# Fitting a nanobody to an oily patch with a charged rim

A site that mixes hydrophobic and charged groups poses a chemical problem. A binder gains by covering nonpolar surface, but every polar group it strips of water needs a new partner. Our site, on the oxoglutarate dehydrogenase inhibitor from Actinomycetes, is such a mixture: its strands display valine, isoleucine and methionine beside lysine and arginine, with aspartates in nearby loops.

Target sequence: MSDNTGAPDVQVETTSVFRADLLKEMESGAGAATASGSDVTPPAGAGMLVVKRGPNAGARFLLDRPTTTAGRHPESDIFLDDVTVSRRHAEFRRQDGSFEVVDVGSLNGTYVNREPRNSEVLSSGDEVQIGKFRLVFIEGPRA

The starting binder is a 113-residue nanobody: DVQLQASGGGSVQAGGSLRLSCVASQNISDFFLMGWYRQVPGSQRERVALILLGLTHYAGSVEGRFTISRDNAKNSIYLQMNNLKPEDSAVYYCRAEDDDYYWGQGTQVTVSS

A model of the two together, with the target as the first chain:
Amino acid sequence: MSDNTGAPDVQVETTSVFRADLLKEMESGAGAATASGSDVTPPAGAGMLVVKRGPNAGARFLLDRPTTTAGRHPESDIFLDDVTVSRRHAEFRRQDGSFEVVDVGSLNGTYVNREPRNSEVLSSGDEVQIGKFRLVFIEGPRA
Amino acid sequence: DVQLQASGGGSVQAGGSLRLSCVASQNISDFFLMGWYRQVPGSQRERVALILLGLTHYAGSVEGRFTISRDNAKNSIYLQMNNLKPEDSAVYYCRAEDDDYYWGQGTQVTVSS
Repeated sequence: MSDNTGAPDVQVETTSVFRADLLKEMESGAGAATASGSDVTPPAGAGMLVVKRGPNAGARFLLDRPTTTAGRHPESDIFLDDVTVSRRHAEFRRQDGSFEVVDVGSLNGTYVNREPRNSEVLSSGDEVQIGKFRLVFIEGPRA
Repeated sequence: DVQLQASGGGSVQAGGSLRLSCVASQNISDFFLMGWYRQVPGSQRERVALILLGLTHYAGSVEGRFTISRDNAKNSIYLQMNNLKPEDSAVYYCRAEDDDYYWGQGTQVTVSS
């Protein structure tokens, strides 16, 4: 649990209920929505990051804690296994219904909508780049 | 070369409804993100509703009143706008995203009190 060396299913289980079960439910719901119905919103008071491109495209990380770490370190809450990502790269912080990304001393920086930021409050649809990973933020309704 | 054509705007009394449509020139399943934005003159465009791989998001000011939906067979997304208020008056734009960003032409929505 403290070490998840390249085991994506362990990370998914650690990060959120959205990992395996909810991703399948959302993909099924998305398929149903594309064929017959409506899509789903993230849980109230929570946010999500969705990997836009690459080997992990479509992977989803729930932001339901006050702080969620992102980095190449195996104990990161969001484990981004690539040399362009610092071991401790960024944190996603939730406060009073807002979400903020904070760069915590990364080598390559953290970008929001293609601009380098030390920190930035996120809005749904914002793209966060950490190394070569591009993640899109989306939030549920306010709690 | 991606084209988005928004339609369905118009004038309506407060409390009324409108349904916006946005037709894409290619399969909408190819887009990572689609959504509706709106702009009042002198302001930046604001996010109204998004669809991201089966996840939806709504601006707080429209939650419970607006519903975004999609129909892949028609390469379209929709915005059902109910219980419209004068503050919903704006030009509404659809947007799609893959590696690049694409905007539709706006459609004017005017809500009179």

Every structure and binding effect here comes from computation, not measurement. A script makes each change to the best design so far, the incumbent. Numbering runs sequentially along each chain, and CDR1 to CDR3 are the nanobody's variable loops.

## Candidate 1: D99Q

Q: The binder's D99, in CDR3, forms a salt bridge with target R53. True or false: D99Q would outperform the incumbent.

A: False. It is predicted to bind far worse, and no reliable pose emerges. Glutamine is polar but neutral, so the missing charge is a likely cause.

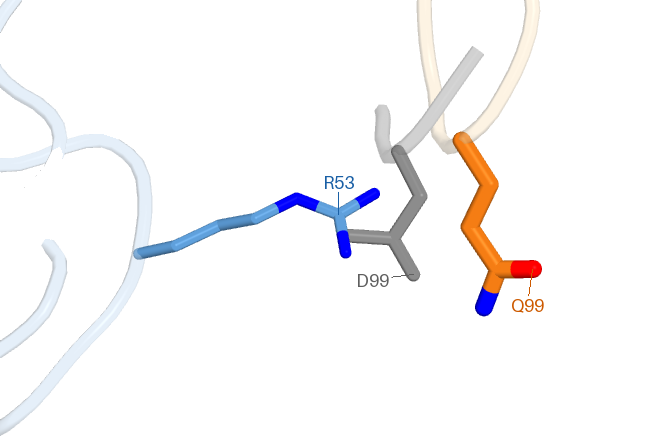
D99Q beside target R53, with the old side chain gray, the new one orange and the target's residues blue. Throughout, dashed lines are the polar contacts of just the one model drawn; the text follows the consensus of the predictions, so the two can differ.

## Candidate 2: D99L

Q: D99L replaces the same partner of target R53 with a hydrophobic side chain. Is it worth pursuing?

A: No, predicted binding is worse, and the pose is again uncertain. Both neutral replacements lose, which suggests that this position benefits from a negative charge.

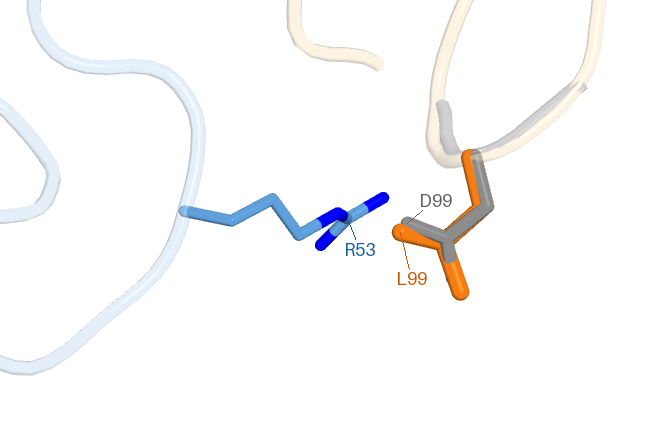
D99L laid onto the earlier design's pose, near target R53.

## Candidate 3: F32E

Q: In CDR1, F32 rests against target V50, V51, K52 and V136. How does F32E compare with the incumbent?

A: Its predicted affinity falls far short, with no dependable placement on the target. Glutamate could in principle pair with K52, but trading a ring for a charge among valines probably costs too much.

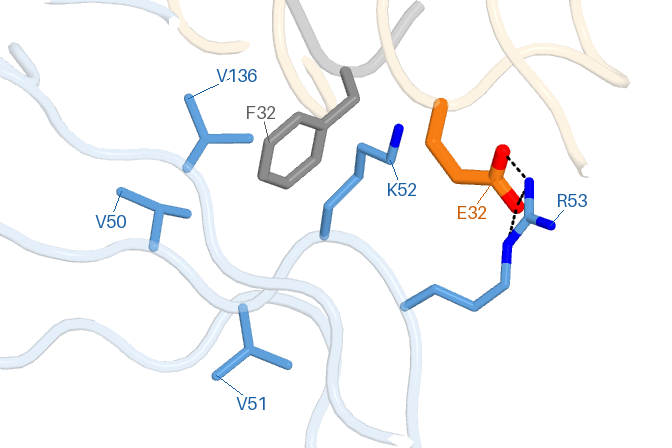
F32E with target V50, V51, K52, R53 and V136.

## Candidate 4: L53N

Q: L53, in CDR2, touches target V50 and hydrogen-bonds through its backbone to target R60. Is L53N tighter, looser or the same?

A: Tighter, by prediction, so it becomes the incumbent. Asparagine keeps those contacts and adds a side-chain hydrogen bond to R60. A small polar group may suit this boundary between valine and arginine.

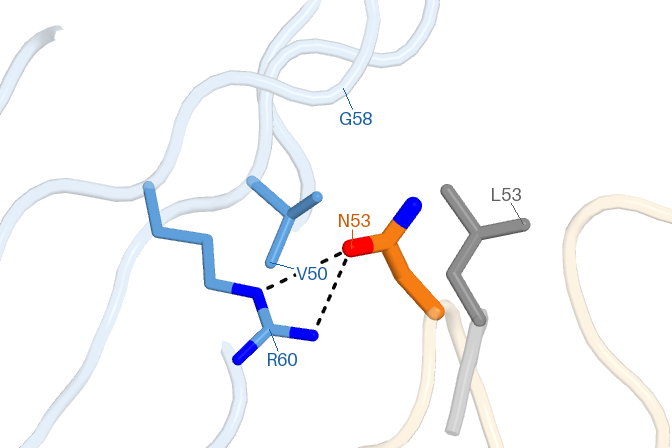
L53N with target V50, G58 and R60.

## Candidate 5: I51F

Q: I51, in CDR2, only grazes target D39. True or false: I51F would bind better than the incumbent.

A: False, it is expected to underperform. The ring presses against D39, but hydrogen bonds from binder N53 to target R60 and binder T56 to target T41 disappear. The extra bulk may disturb the loop.

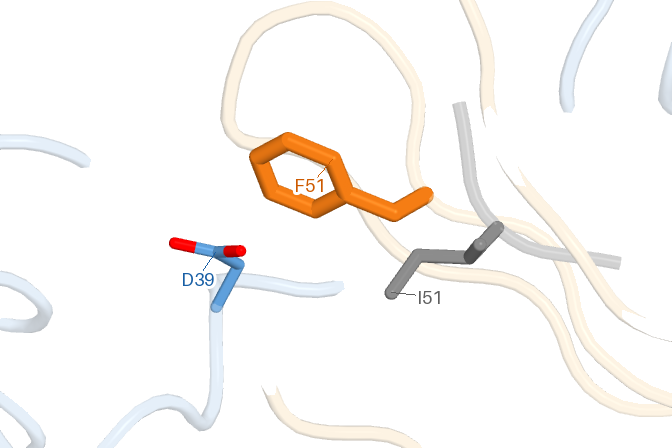
I51F beside target D39.

## Candidate 6: T56S

Q: CDR2's T56 lies against target D39 and hydrogen-bonds to target V40 and T41. Is T56S worth keeping?

A: No, computed binding weakens. Serine retains only the backbone pairing with V40. Binder F32 gains contact with target V51, but binder N53 loses its side-chain bond to target R60. Threonine's methyl group probably provides packing and orients the hydroxyl.

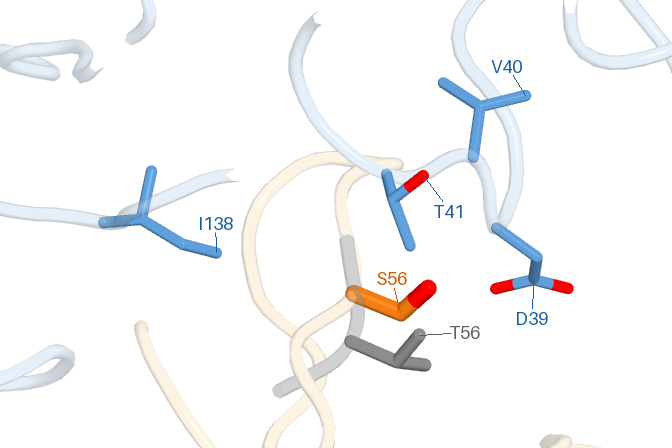
T56S with target D39, V40, T41 and I138.

## Candidate 7: H57F

Q: H57, in CDR2, contacts target S124, I138 and E139, hydrogen-bonding to S124 and the E139 backbone. How does H57F measure up?

A: It falls short in predicted affinity. Phenylalanine still touches S124 and E139 but cannot make those bonds, which likely explains the loss. Binder G54 gains a backbone bond to target D39, while binder N53 and L55 lose contacts.

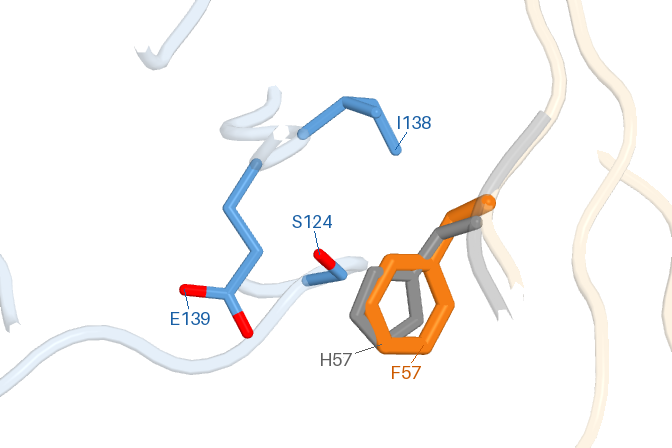
H57F with target S124, I138 and E139.

## Candidate 8: L52V

Q: CDR2's L52 sits on target V50, V136 and I138. What is the verdict on L52V: tighter, looser or the same?

A: Tighter in the prediction, and L52V joins L53N in the incumbent. Valine touches just V136 and I138, and binder N53 loses its side-chain bond to target R60. The contacts do not explain the gain, though a compact side chain may fit with less strain.

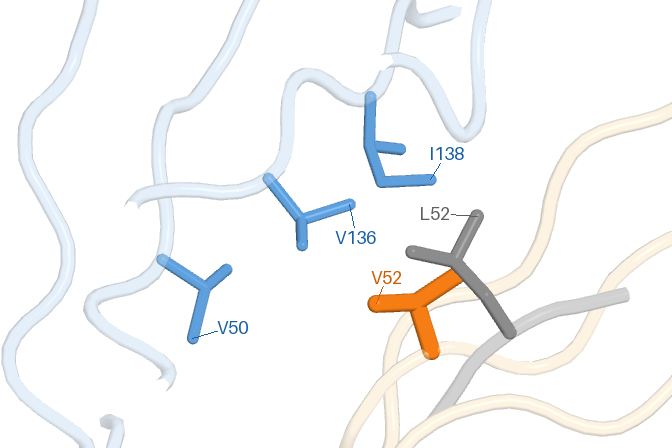
L52V with target V50, V136 and I138.

## Candidate 9: T56W

Q: Binder T56 still meets the target loop at D39, V40 and T41. True or false: T56W would beat the incumbent.

A: False, modelled binding is far worse. Tryptophan merely brushes V40 and T41, and the binder shifts. CDR3 gains some packing, but its E97 approaches the like-charged target E127. The large ring probably cannot fit where threonine does.

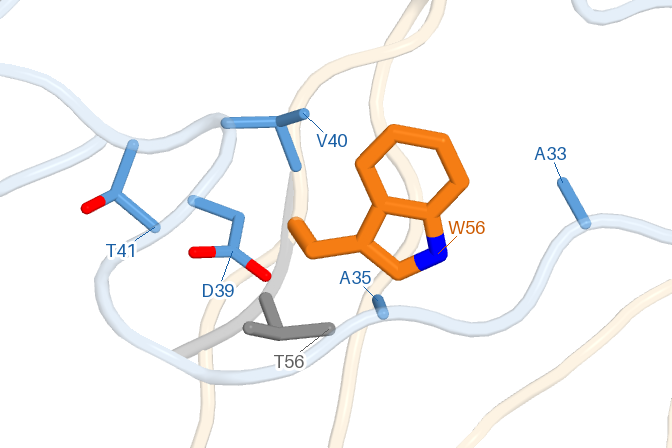
T56W with target A33, A35, D39, V40 and T41.

## Candidate 10: G54R

Q: G54, in CDR2, pairs backbone to backbone with target V40. Is G54R worth pursuing?

A: No, it is predicted to bind worse. Arginine keeps the pairing and bonds to the backbone of target S38, but binder T56 stops packing against target D39. The loop may need glycine's small size or flexibility.

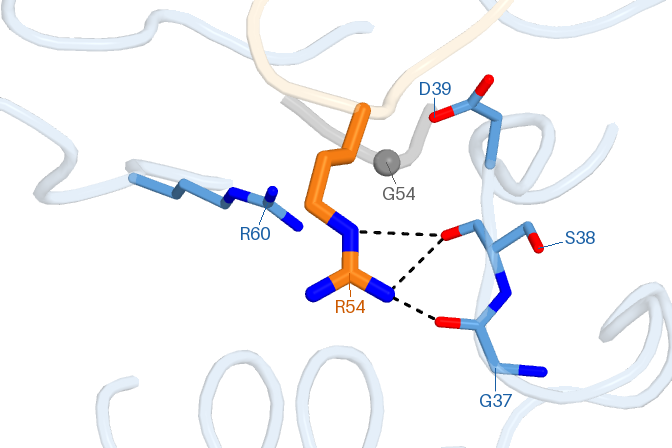
G54R with target G37, S38, D39 and R60.

## Candidate 11: V52M

Q: Binder V52 now covers target V136 and I138. How does V52M compare?

A: Its computed affinity is below the incumbent's. Methionine keeps these contacts and reaches target V50, as leucine does. Both longer side chains trail valine, so shape seems to matter more here than reach.

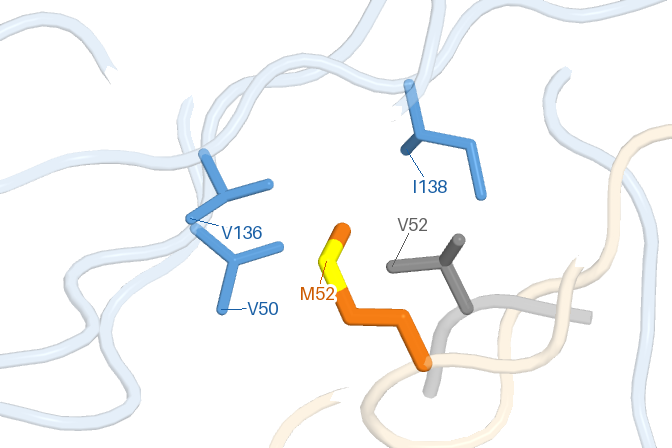
V52M with target V50, V136 and I138.

## Candidate 12: L33H

Q: L33, in CDR1, makes only glancing contact with target G125. Does L33H bind tighter, looser or the same?

A: Looser, as modelled. Histidine settles against G125 but gains no hydrogen bond to the target, so partly burying its polar ring may cost more than the contact returns.

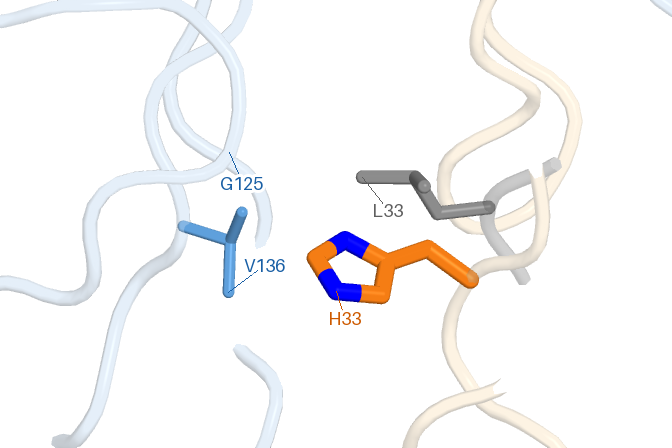
L33H with target G125 and V136.

## Candidate 13: L55Y

Q: CDR2's L55 leans on target M48 and R60. True or false: L55Y would outperform the incumbent.

A: False, predicted binding drops. Tyrosine adds contacts with target A30, V40, P42 and I138 and a hydrogen bond to R60, while binder N53 loses its backbone bond to R60. The broader footprint may come at the expense of loop geometry.

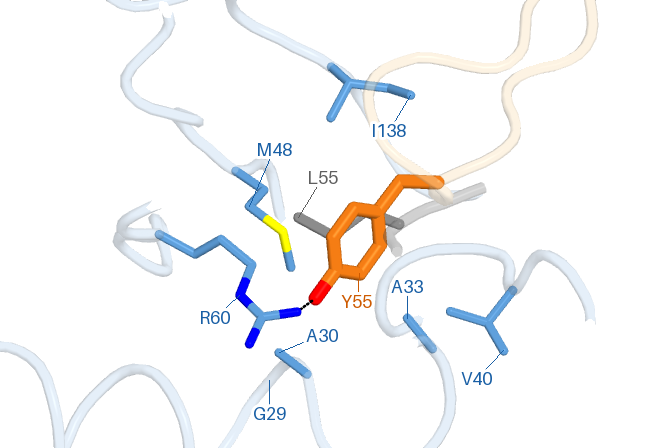
L55Y among target residues including A30, V40, M48, R60 and I138.

## Candidate 14: L50Q

Q: L50, in CDR2, nestles against target S124. Is L50Q worth taking forward?

A: No, expected binding is far worse. Glutamine hardly reaches target S124, G125 and I138, and binder H57 loses its bond to the backbone of target E139. Leucine's nonpolar bulk probably supports this corner of the interface.

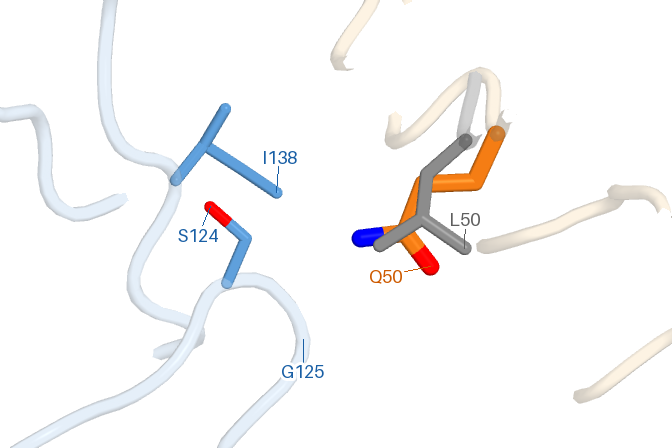
L50Q with target S124, G125 and I138.

## Candidate 15: M34L

Q: M34, in CDR1, has no consistent contact with the target. What is the verdict on M34L: tighter, looser or the same?

A: Tighter, by computation, so the incumbent now includes M34L. Leucine makes no lasting target contact either, leaving the gain unexplained. This position usually faces a nanobody's core, so it might influence how CDR1 sits.

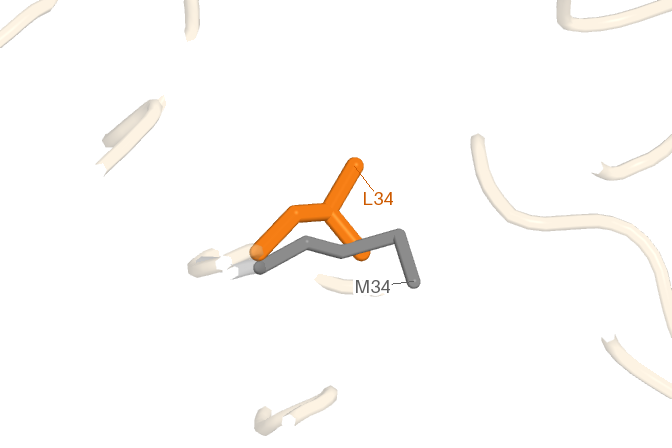
M34L, with no target residue close enough to draw.

## Candidate 16: L50D

Q: L50D puts an aspartate where the binder's leucine meets target S124. How does it compare with the incumbent?

A: Predicted affinity is far lower, and no trustworthy pose is found. As with glutamine, the likely problem is a polar group where nonpolar packing is needed.

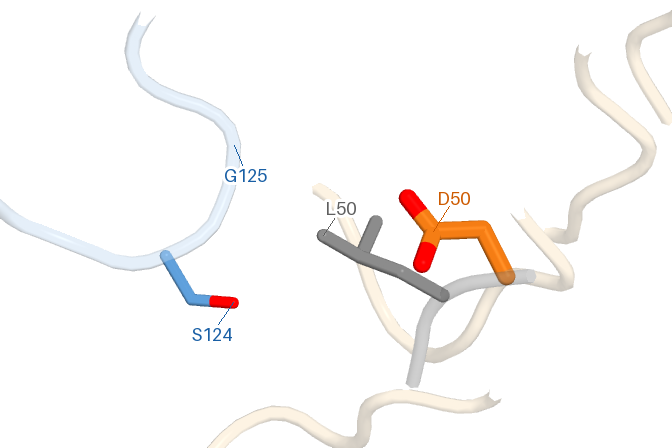
L50D with target S124 and G125.

## Candidate 17: F32W

Q: Binder F32 spans target V50, V51, K52 and V136. True or false: F32W would improve on the incumbent.

A: False, it is predicted to bind far worse. Tryptophan keeps V50, V51 and K52 but loses V136, and binder D99 loses a backbone bond to target R114. The spot appears to select for phenylalanine's size as well as its nonpolar character.

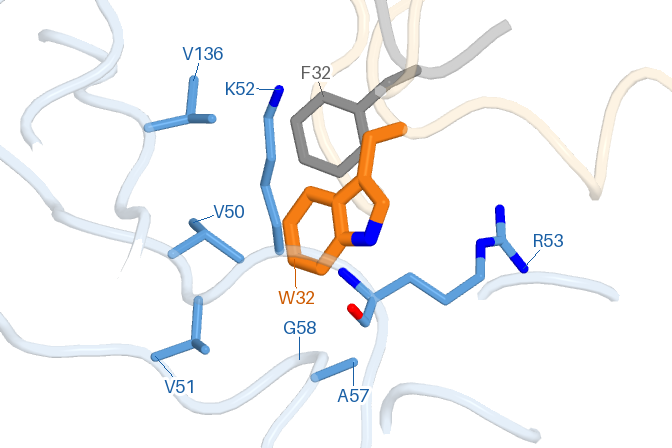
F32W among target residues including V50, V51, K52 and V136.

## Candidate 18: N53L

Q: Binder N53 touches target V50 and bonds through its backbone to target R60. Is N53L, which restores the starting residue, worth pursuing?

A: No, computed binding is far worse. Leucine makes the same contacts, but binder F32 loses target V50 and binder H57 loses target I138. Asparagine wins here even without its side-chain bond to R60, so its advantage may lie in how it seats the loop.

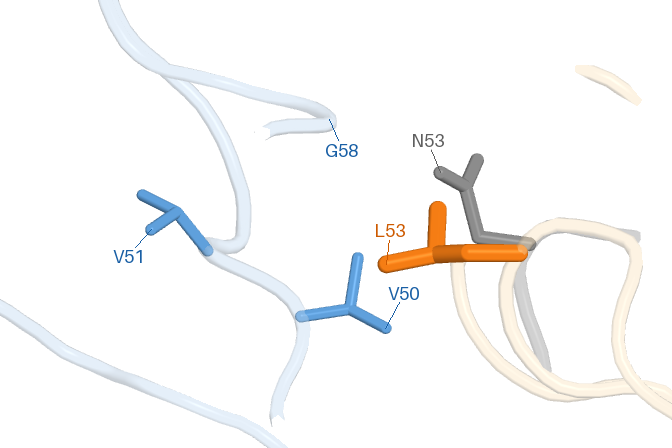
N53L with target V50, V51 and G58.

## What this target wants

The best design is candidate 15, carrying M34L, L52V and L53N. It is predicted to bind far better than the start, with a confidently modelled interface.

Final sequence: DVQLQASGGGSVQAGGSLRLSCVASQNISDFFLLGWYRQVPGSQRERVALIVNGLTHYAGSVEGRFTISRDNAKNSIYLQMNNLKPEDSAVYYCRAEDDDYYWGQGTQVTVSS

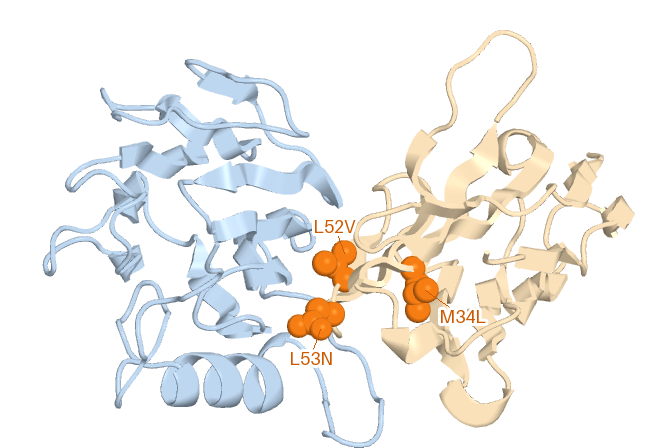
The final complex, with the target pale blue, the binder pale orange and side chains that differ from the start as orange spheres.

The predictions favor closely sized hydrophobic side chains over the target's strands: binder F32 on target V50, V51, K52 and V136, binder V52 on target V136 and I138, and binder L55 on target M48, R60 and I138. They also prefer leucine at binder position 50, against target S124, and at position 34, away from the interface.

Around that center, they favor specific polar partners. Binder D99 supplies a negative charge, pairing with target R53 and R134 in the final model. Binder N53 sits beside target R60, binder G54 and T56 pair with the backbone of target V40, and binder H57 hydrogen-bonds to target S124 and E139.

The predictions argue against neutralizing binder position 99, putting polar groups at 32, 33 or 50, and removing T56's methyl group or H57's hydrogen bonds. They also discourage the bulkier replacements tried at 32, 51, 52, 54, 55 and 56, even where the larger side chain touches more of the target.